# Mutating a nanobody against a DUF6088 family protein

The target is a DUF6088 family protein from Pseudomonadota, possibly a single domain of it.

Target sequence: MKNISESCFYFIAGHGKGWAFSPSDLAGRFSRQQADNLLSDLTWQGKIRRVARGMYDYPRYSELLQMTLAPDIAEVAAAYARKFGWRIEVSGESALNLLGVSTQV

Starting nanobody, numbered sequentially rather than by an antibody scheme: QVQLVESGGGLVQPGGSLRLSCAASRSISSFFTVGWYRQAPGKERESVASHIGGAFIGYADSVKGRFTISRDNAKNTVYLQMNSLKPEDTAVYYCTTWDLLRSEESWGQGTQVTVSS

Here is the predicted structure of the unmutated complex.
């Protein structure tokens, strides 16, 4: 690793494309202030994407569509749960998917 | 640029209920998240409830079991049903959205909720 920004990005990339996270997920490696600055910098560089207030992902790219794919919604919900200790619920609209009507989230 | 207009706030006694509405100037199905924050006097703004990607809902511990977020895509409206209200719920409540394509957060002007006898 050549610098702290590259080290941060490699930590993120190690979780795989589609991973969603907040600065709190970096707490074991970086101070909160470092994490905020690093994620802002990586977002500006286009290496990660801001997907909500204080939330980021390592986006997937479709060569077929020539575009960055939408965030993995389940990954983002998991990031909210980790950050806030929140109880995350499936909306009524999506509950049938989780009961085995569909394998999609 | 989206406009968000909150309504439904007011004065209510402890144990009472209110339903907040947030009307959006364009389709709320186009936003990756829609949610509610609140700010009490002298406190930092805090997230109350979020509807994530149209599939998941998160609630702050202080309101779970009492508040319900919902959305009506046909009316471009997000709701917050607030039951069993407590004086600690007194705050200005703000509707928020995140536009993924534009990487933009939007906020309404807020609606006051006051829970007092």

None of these binders has been made or assayed, so every structure and outcome is a prediction.

## Mutant 1

The reference, meaning the best design so far, is initially the starting nanobody. Its Thr33, which grazes target Ala52 and Tyr80, changes to Met, and its Gly53, which brushes target Ile73, to Phe.

In silico, the mutant underperforms by a wide margin. It has no reliable pose, so the contacts cannot show which mutation is responsible.

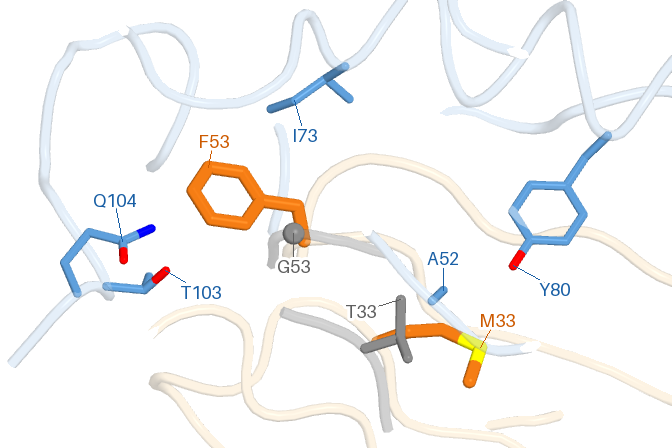
Thr33 to Met and Gly53 to Phe near target Ala52, Ile73 and Tyr80, with old side chains gray, new ones orange and target residues blue. Each close-up shows one of several predicted models, with close polar atoms joined by dashes; the text counts only contacts that most of the models share.

## Mutant 2

The mutations are Gly54 to Pro, Leu100 to Tyr and Glu105 to Ile. The glycine's backbone hydrogen-bonds to target Ser91, the leucine rests on target Val51 and Pro71, and the glutamate forms a salt bridge with target Arg53.

This combination badly underperforms in silico, with no convincing placement. Proline restricts the backbone and isoleucine cannot form a salt bridge, either of which might contribute.

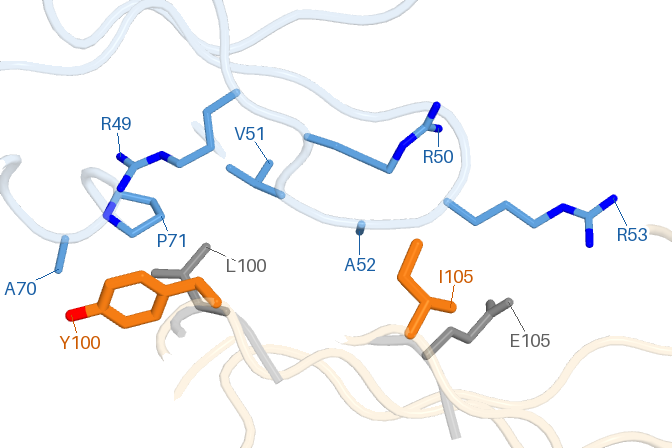
Leu100 to Tyr and Glu105 to Ile beside target Val51, Arg53 and Pro71.

## Mutant 3

In CDR2, Ile57 changes to Thr and Tyr59 to Asp. Ile57 pairs backbone to backbone with target Glu89 and touches target Ser91, while Tyr59 lies against Glu89.

The mutant roughly matches the reference in silico and is not kept. Thr57 preserves the pairing, Asp59 bonds backbone to backbone with target Arg87, and binder Trp107 reaches target Arg53. These gains may offset the lost packing and the loss of binder Gly54's bond to Ser91.

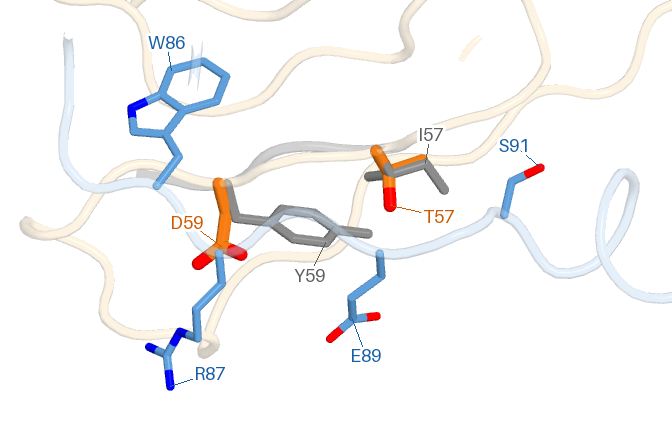
Ile57 to Thr and Tyr59 to Asp near target Arg87, Glu89 and Ser91.

## Mutant 4

This mutant combines His51 to Arg, Gly53 to Asp, Phe56 to Ile and Ile57 to Leu. His51 and Gly53 skim target Ser91 and Ile73, respectively, and Ile57 pairs with target Glu89. Phe56 nestles among target Ile73, Ala74, Ala77, Ile88 and Val90.

It underperforms severely in silico, and its position on the target is uncertain. Removing the ring from that hydrophobic patch is one plausible cause.

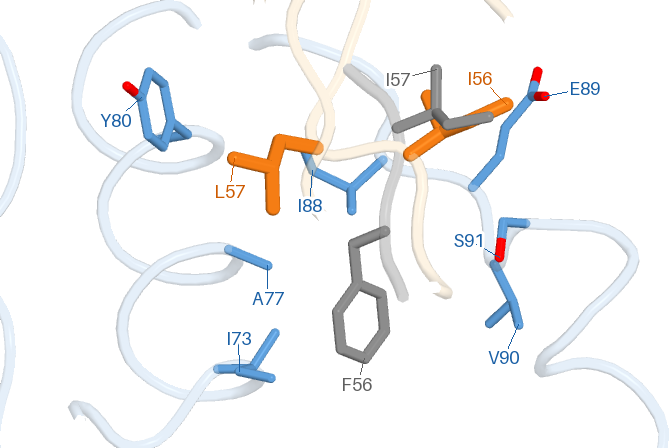
Phe56 to Ile and Ile57 to Leu, overlaid on the earlier design's pose, near target Ile73, Ile88, Glu89 and Val90.

## Mutant 5

Thr33 to Asp alters CDR1's light contact with target Ala52 and Tyr80. Ile57 to Val and Tyr59 to Asn replace the residues along target Glu89.

The mutant outperforms in silico and becomes the reference. Asp33 presses against Ala52 and hydrogen-bonds to Tyr80, whose hydroxyl suits a carboxylate. Val57 keeps the backbone pairing and touches Glu89 and target Ser91, while Asn59 makes only glancing contacts. The closer fit at 33 and 57 may outweigh the loss of binder Gly54's bond to Ser91.

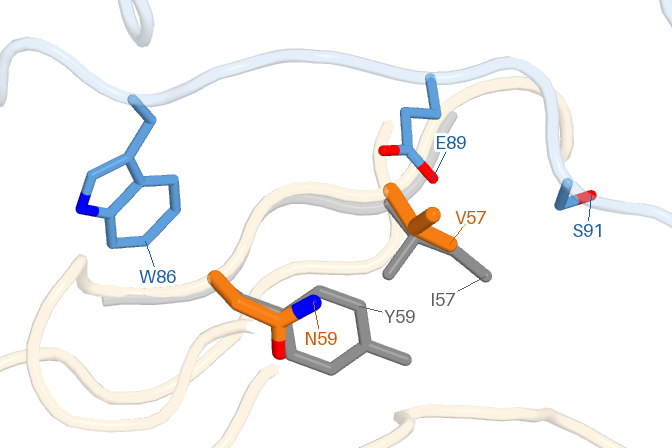
Ile57 to Val and Tyr59 to Asn beside target Trp86, Glu89 and Ser91.

## Mutant 6

Here the mutations are Ser50 to Ile, His51 to Lys, Ile52 to Phe and Ala55 to Ser. Ser50 touches target Tyr80 and Trp86, His51 grazes target Ser91 and Glu93, Ile52 covers target Val76, Ala77 and Tyr80, and Ala55 pairs with Ser91's backbone.

The result underperforms in silico. Ile50 adds target Phe84 and Phe52 keeps the same partners, but Lys51 and Ser55 make no lasting contact, and binder Phe32, Gly54 and Phe56 each give something up. The larger side chains may displace CDR2.

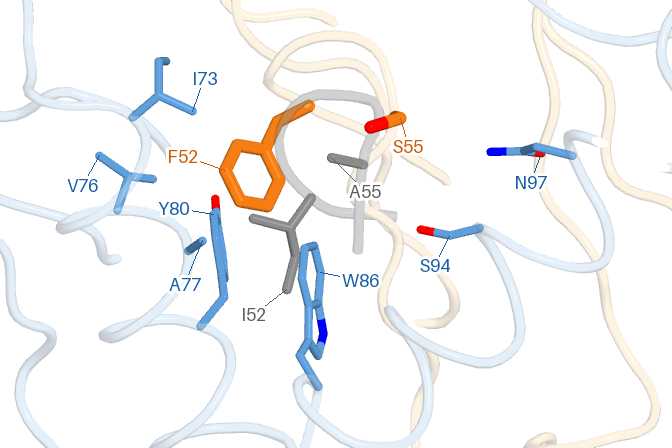
Ile52 to Phe and Ala55 to Ser near target Val76, Ala77, Tyr80 and Ser94.

## Mutant 7

Asp33, bonded to target Tyr80, changes to Tyr, and Gly54, now bonded to target Ser94, to Asp. Val57, against target Glu89 and Ser91, changes to Ser, and Leu100, on target Val51 and Pro71, to Phe.

In silico, this set underperforms. Tyr33 touches Tyr80 without a hydrogen bond, Asp54 merely brushes Ser91, Ser57 retains only the backbone pairing, and Phe100 trades Val51 for target Arg49. The cost probably reflects several small losses.

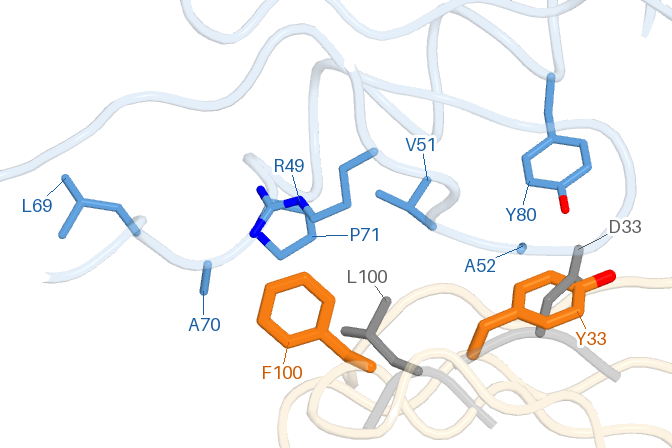
Asp33 to Tyr and Leu100 to Phe near target Arg49, Val51, Pro71 and Tyr80.

## Mutant 8

Both mutations lie in CDR3: Trp98 to Phe and Glu105 to Asp. The tryptophan lies across target Arg50, Val51 and Ala52, and the glutamate pairs with target Arg53.

The mutant outperforms the reference in silico and replaces it. Phe98 covers the same residues, Asp105 forms salt bridges with both Arg50 and Arg53, and binder Ser103 gains a backbone hydrogen bond to Arg50. The smaller side chains may let the loop settle against this basic strand, though their effects cannot be separated.

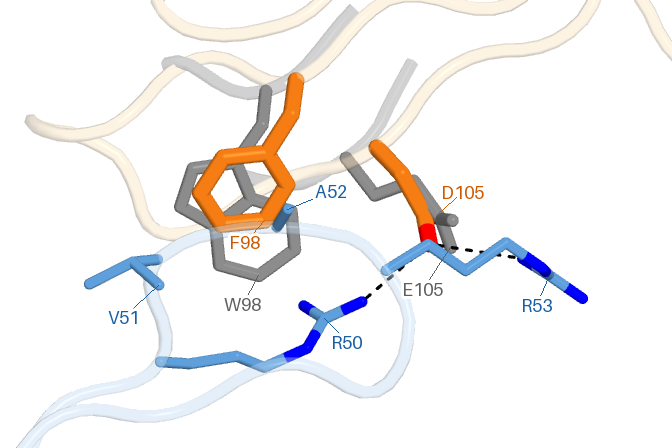
Trp98 to Phe and Glu105 to Asp against target Arg50, Val51, Ala52 and Arg53.

## Mutant 9

Phe32 to Val removes a ring from target Pro71, Ile73 and Val76. It comes with Gly53 to Trp, Gly54 to Asn and Ala55 to Leu. The glycines skim target Ile73, Ser91 and Ser94, and Ala55 pairs with Ser91.

The mutant underperforms heavily in silico. Trp53 takes over Phe32's partners, Asn54 bonds to Ser94 and Leu55 keeps the pairing. However, binder Ile52 loses target Val76 and Ala77, and binder Ser50 loses target Tyr80, suggesting that CDR2 is pushed off the helix.

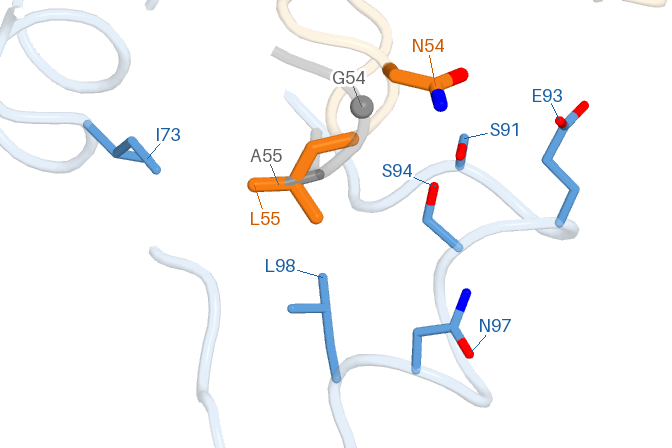
Gly54 to Asn and Ala55 to Leu near target Ile73, Ser91 and Ser94.

## Mutant 10

Ser30, which has no stable target contact, changes to Arg. Gly53 to Tyr, Gly54 to Asp and Ala55 to Gln alter the turn that grazes target Ile73 and pairs with target Ser91.

This mutant outperforms in silico and is the new reference. Tyr53 hydrogen-bonds to target Val51's backbone, Tyr53 and Gln55 lean on Ile73, and the backbones of Asp54 and Gln55 bond to Ser91. Arg30 stays uninvolved. Binder Phe32 loses its packing, but binder Ile52 holds the helix and gains target Ile88. Tyrosine may suit this spot by pairing a ring with a hydroxyl, though no mutation is tested alone.

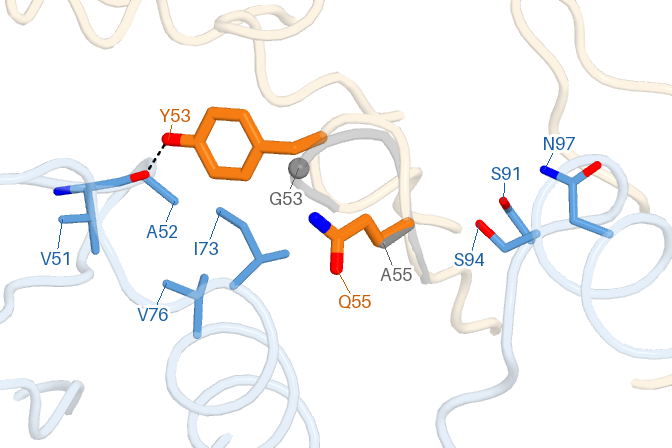
Gly53 to Tyr and Ala55 to Gln beside target Val51, Ile73 and Ser91.

## Mutant 11

The mutations are Asp54 to Met, Val57 to Asp and Asn59 to Asp. The old residues respectively bond to target Ser91, lie along target Glu89 and Ser91, and brush target Trp86.

Together they underperform in silico. The backbone bonds survive, but Asp57 no longer packs against Glu89, and binder Ile52 loses target Val76 and Ile88. Repulsion between the new carboxylates and Glu89 may play a part.

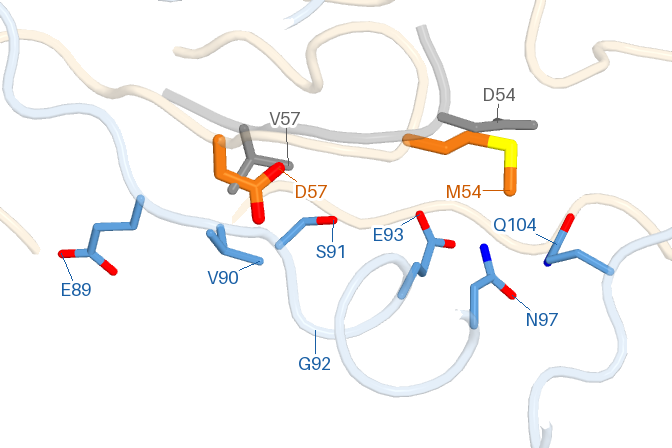
Asp54 to Met and Val57 to Asp near target Glu89, Val90 and Ser91.

## Mutant 12

Ile52 to Ser shrinks the side chain covering target Val76, Ala77, Tyr80 and Ile88. Asp54, bonded to target Ser91, changes to Trp, and Leu100, on target Val51 and Pro71, to Tyr.

With no dependable pose, the mutant greatly underperforms in silico. A small polar residue at 52 would probably leave hydrophobic surface uncovered, although Tyr100 also appeared in mutant 2.

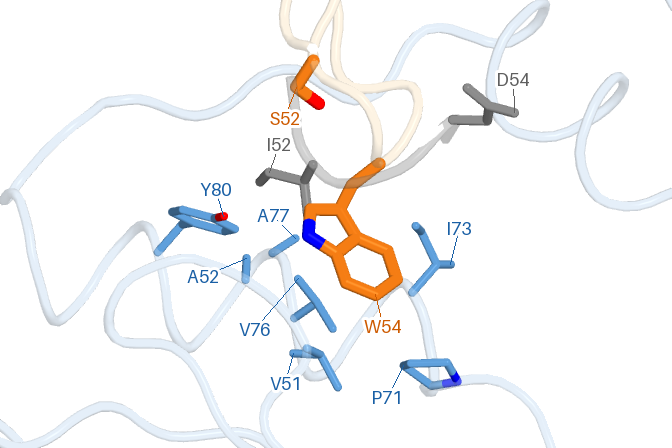
Ile52 to Ser and Asp54 to Trp near target Ile73, Val76, Ala77 and Tyr80.

## Mutant 13

Asp54 to Tyr and Leu100 to Ile revisit the backbone bond to target Ser91 and the contact with target Val51 and Pro71.

The pair underperforms in silico. Tyr54 keeps its bond and adds one to target Ser94, and Ile100 has the same partners as leucine, so the contacts do not explain the drop.

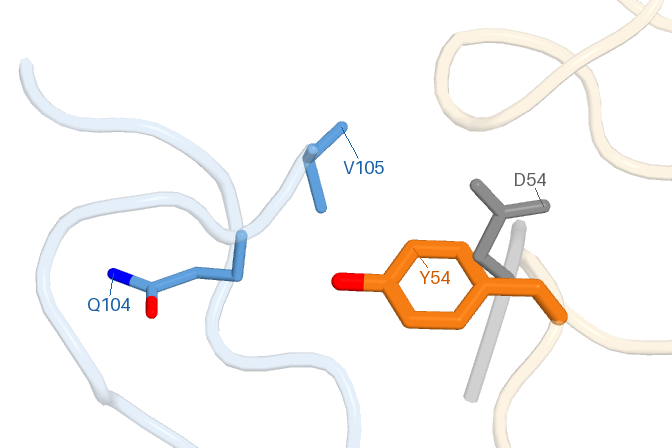
Asp54 to Tyr near target Gln104 and Val105.

## Mutant 14

Tyr53, which bonds to target Val51 and leans on target Ile73, changes to Trp. Gly58 to Arg and Asn59 to Pro replace residues that lightly touch the target around Trp86.

In silico the mutant underperforms sharply, yielding no trustworthy complex. Tryptophan lacks the hydroxyl, while arginine and proline may disturb the stretch next to binder Val57's backbone pairing.

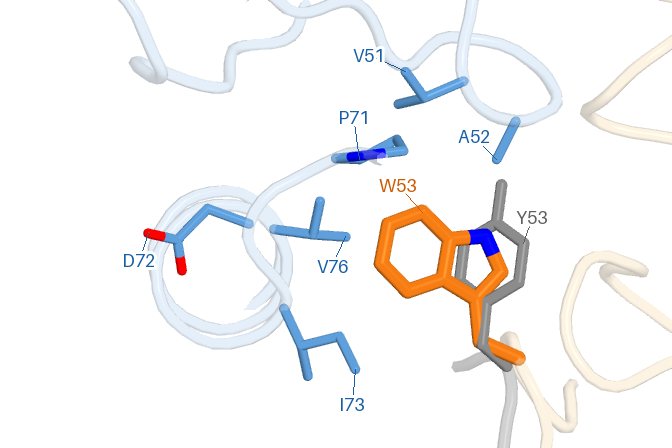
Tyr53 to Trp near target Val51, Pro71, Ile73 and Val76.

## Mutant 15

In CDR2, Gln55 to Tyr and Gly58 to Ala affect contacts with target Ile73 and Ser91 and a light touch on target Trp86, Arg87 and Ile88. In CDR3, Phe98 to Leu and Leu100 to Ala reduce the side chains around target Val51.

This design underperforms by far in silico and cannot be placed reliably. Thinner CDR3 packing is one possible reason.

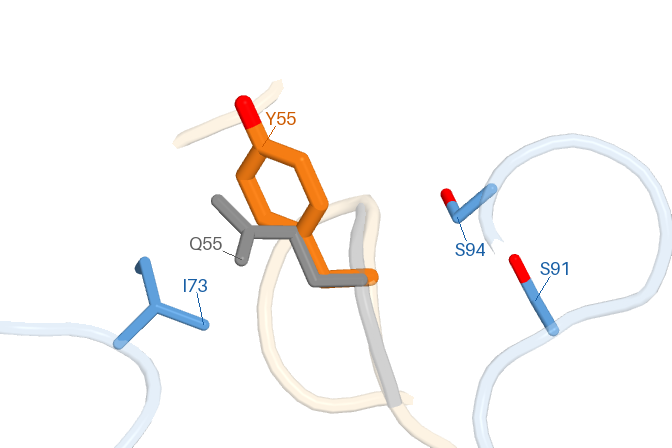
Gln55 to Tyr beside target Ile73, Ser91 and Ser94.

## Mutant 16

The mutant carries Asp33 to Tyr, Tyr53 to Trp and Val57 to Arg. The old residues hydrogen-bond to target Tyr80, Val51 and Glu89, respectively.

It drastically underperforms in silico, with no settled pose. Tyr33 and Trp53 have each appeared in other underperforming mutants, so Arg57's effect remains unclear, despite its charge complementing Glu89.

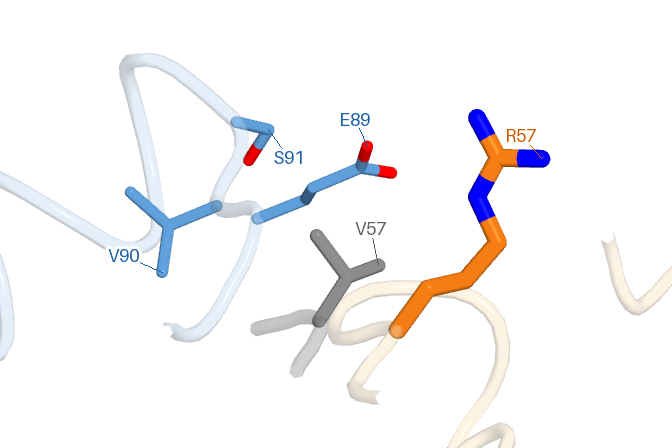
Val57 to Arg near target Glu89, Val90 and Ser91.

## Mutant 17

Asp33 to Arg and Asp54 to His replace residues bonded to target Tyr80 and Ser91. Phe56 to Arg alters the ring among target Ile73, Ala77, Ile88 and Val90, and Val57 to Trp enlarges the residue on target Glu89.

The mutant underperforms steeply in silico and finds no credible placement. Putting a charge into Phe56's hydrophobic site is a likely contributor.

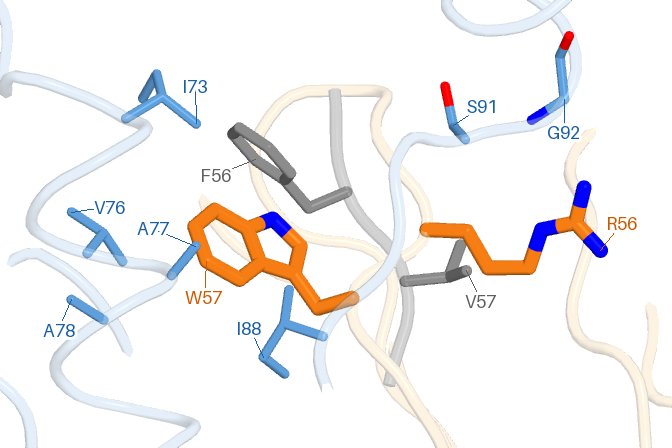
Phe56 to Arg and Val57 to Trp, overlaid on the earlier design's pose, near target Ile73, Ala77, Ile88 and Ser91.

## The final design

The best design is mutant 10, which also carries the mutations of mutants 5 and 8. It far outperforms the starting nanobody in silico, and its interface is predicted with confidence.

Final sequence: QVQLVESGGGLVQPGGSLRLSCAASRSISRFFDVGWYRQAPGKERESVASHIYDQFVGNADSVKGRFTISRDNAKNTVYLQMNSLKPEDTAVYYCTTFDLLRSEDSWGQGTQVTVSS

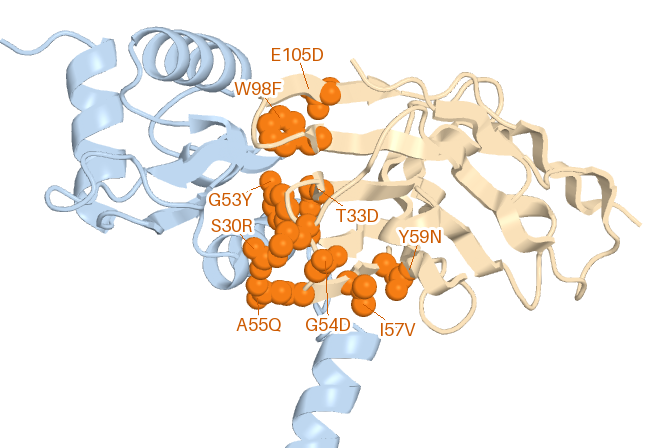
The final complex, with the target pale blue, the binder pale orange and side chains that differ from the start as orange spheres.

## What this target wants

Because the mutations come in groups, these preferences are inferences. The predictions favor a hydrophobic center, with binder Ile52 and Phe56 covering the target's helix from Ile73 to Tyr80 and the neighboring Ile88 and Val90. Beside it, the backbones of binder Asp54, Gln55 and Val57 bond to target Ser91 and Glu89, with a compact nonpolar side chain preferred at 57.

They also favor binder Asp33 bonding to target Tyr80, and binder Tyr53 reaching from target Ile73 to Val51's backbone. In CDR3, Phe98 and Leu100 supply a ring and an aliphatic side chain around target Val51, while a short acid at 105 meets target Arg50 and Arg53.

The predictions disfavor combinations that replace Ile52, Phe56 or Leu100, put large residues at binder position 33, use Trp at 53, remove the acid at 105 or introduce proline into CDR2.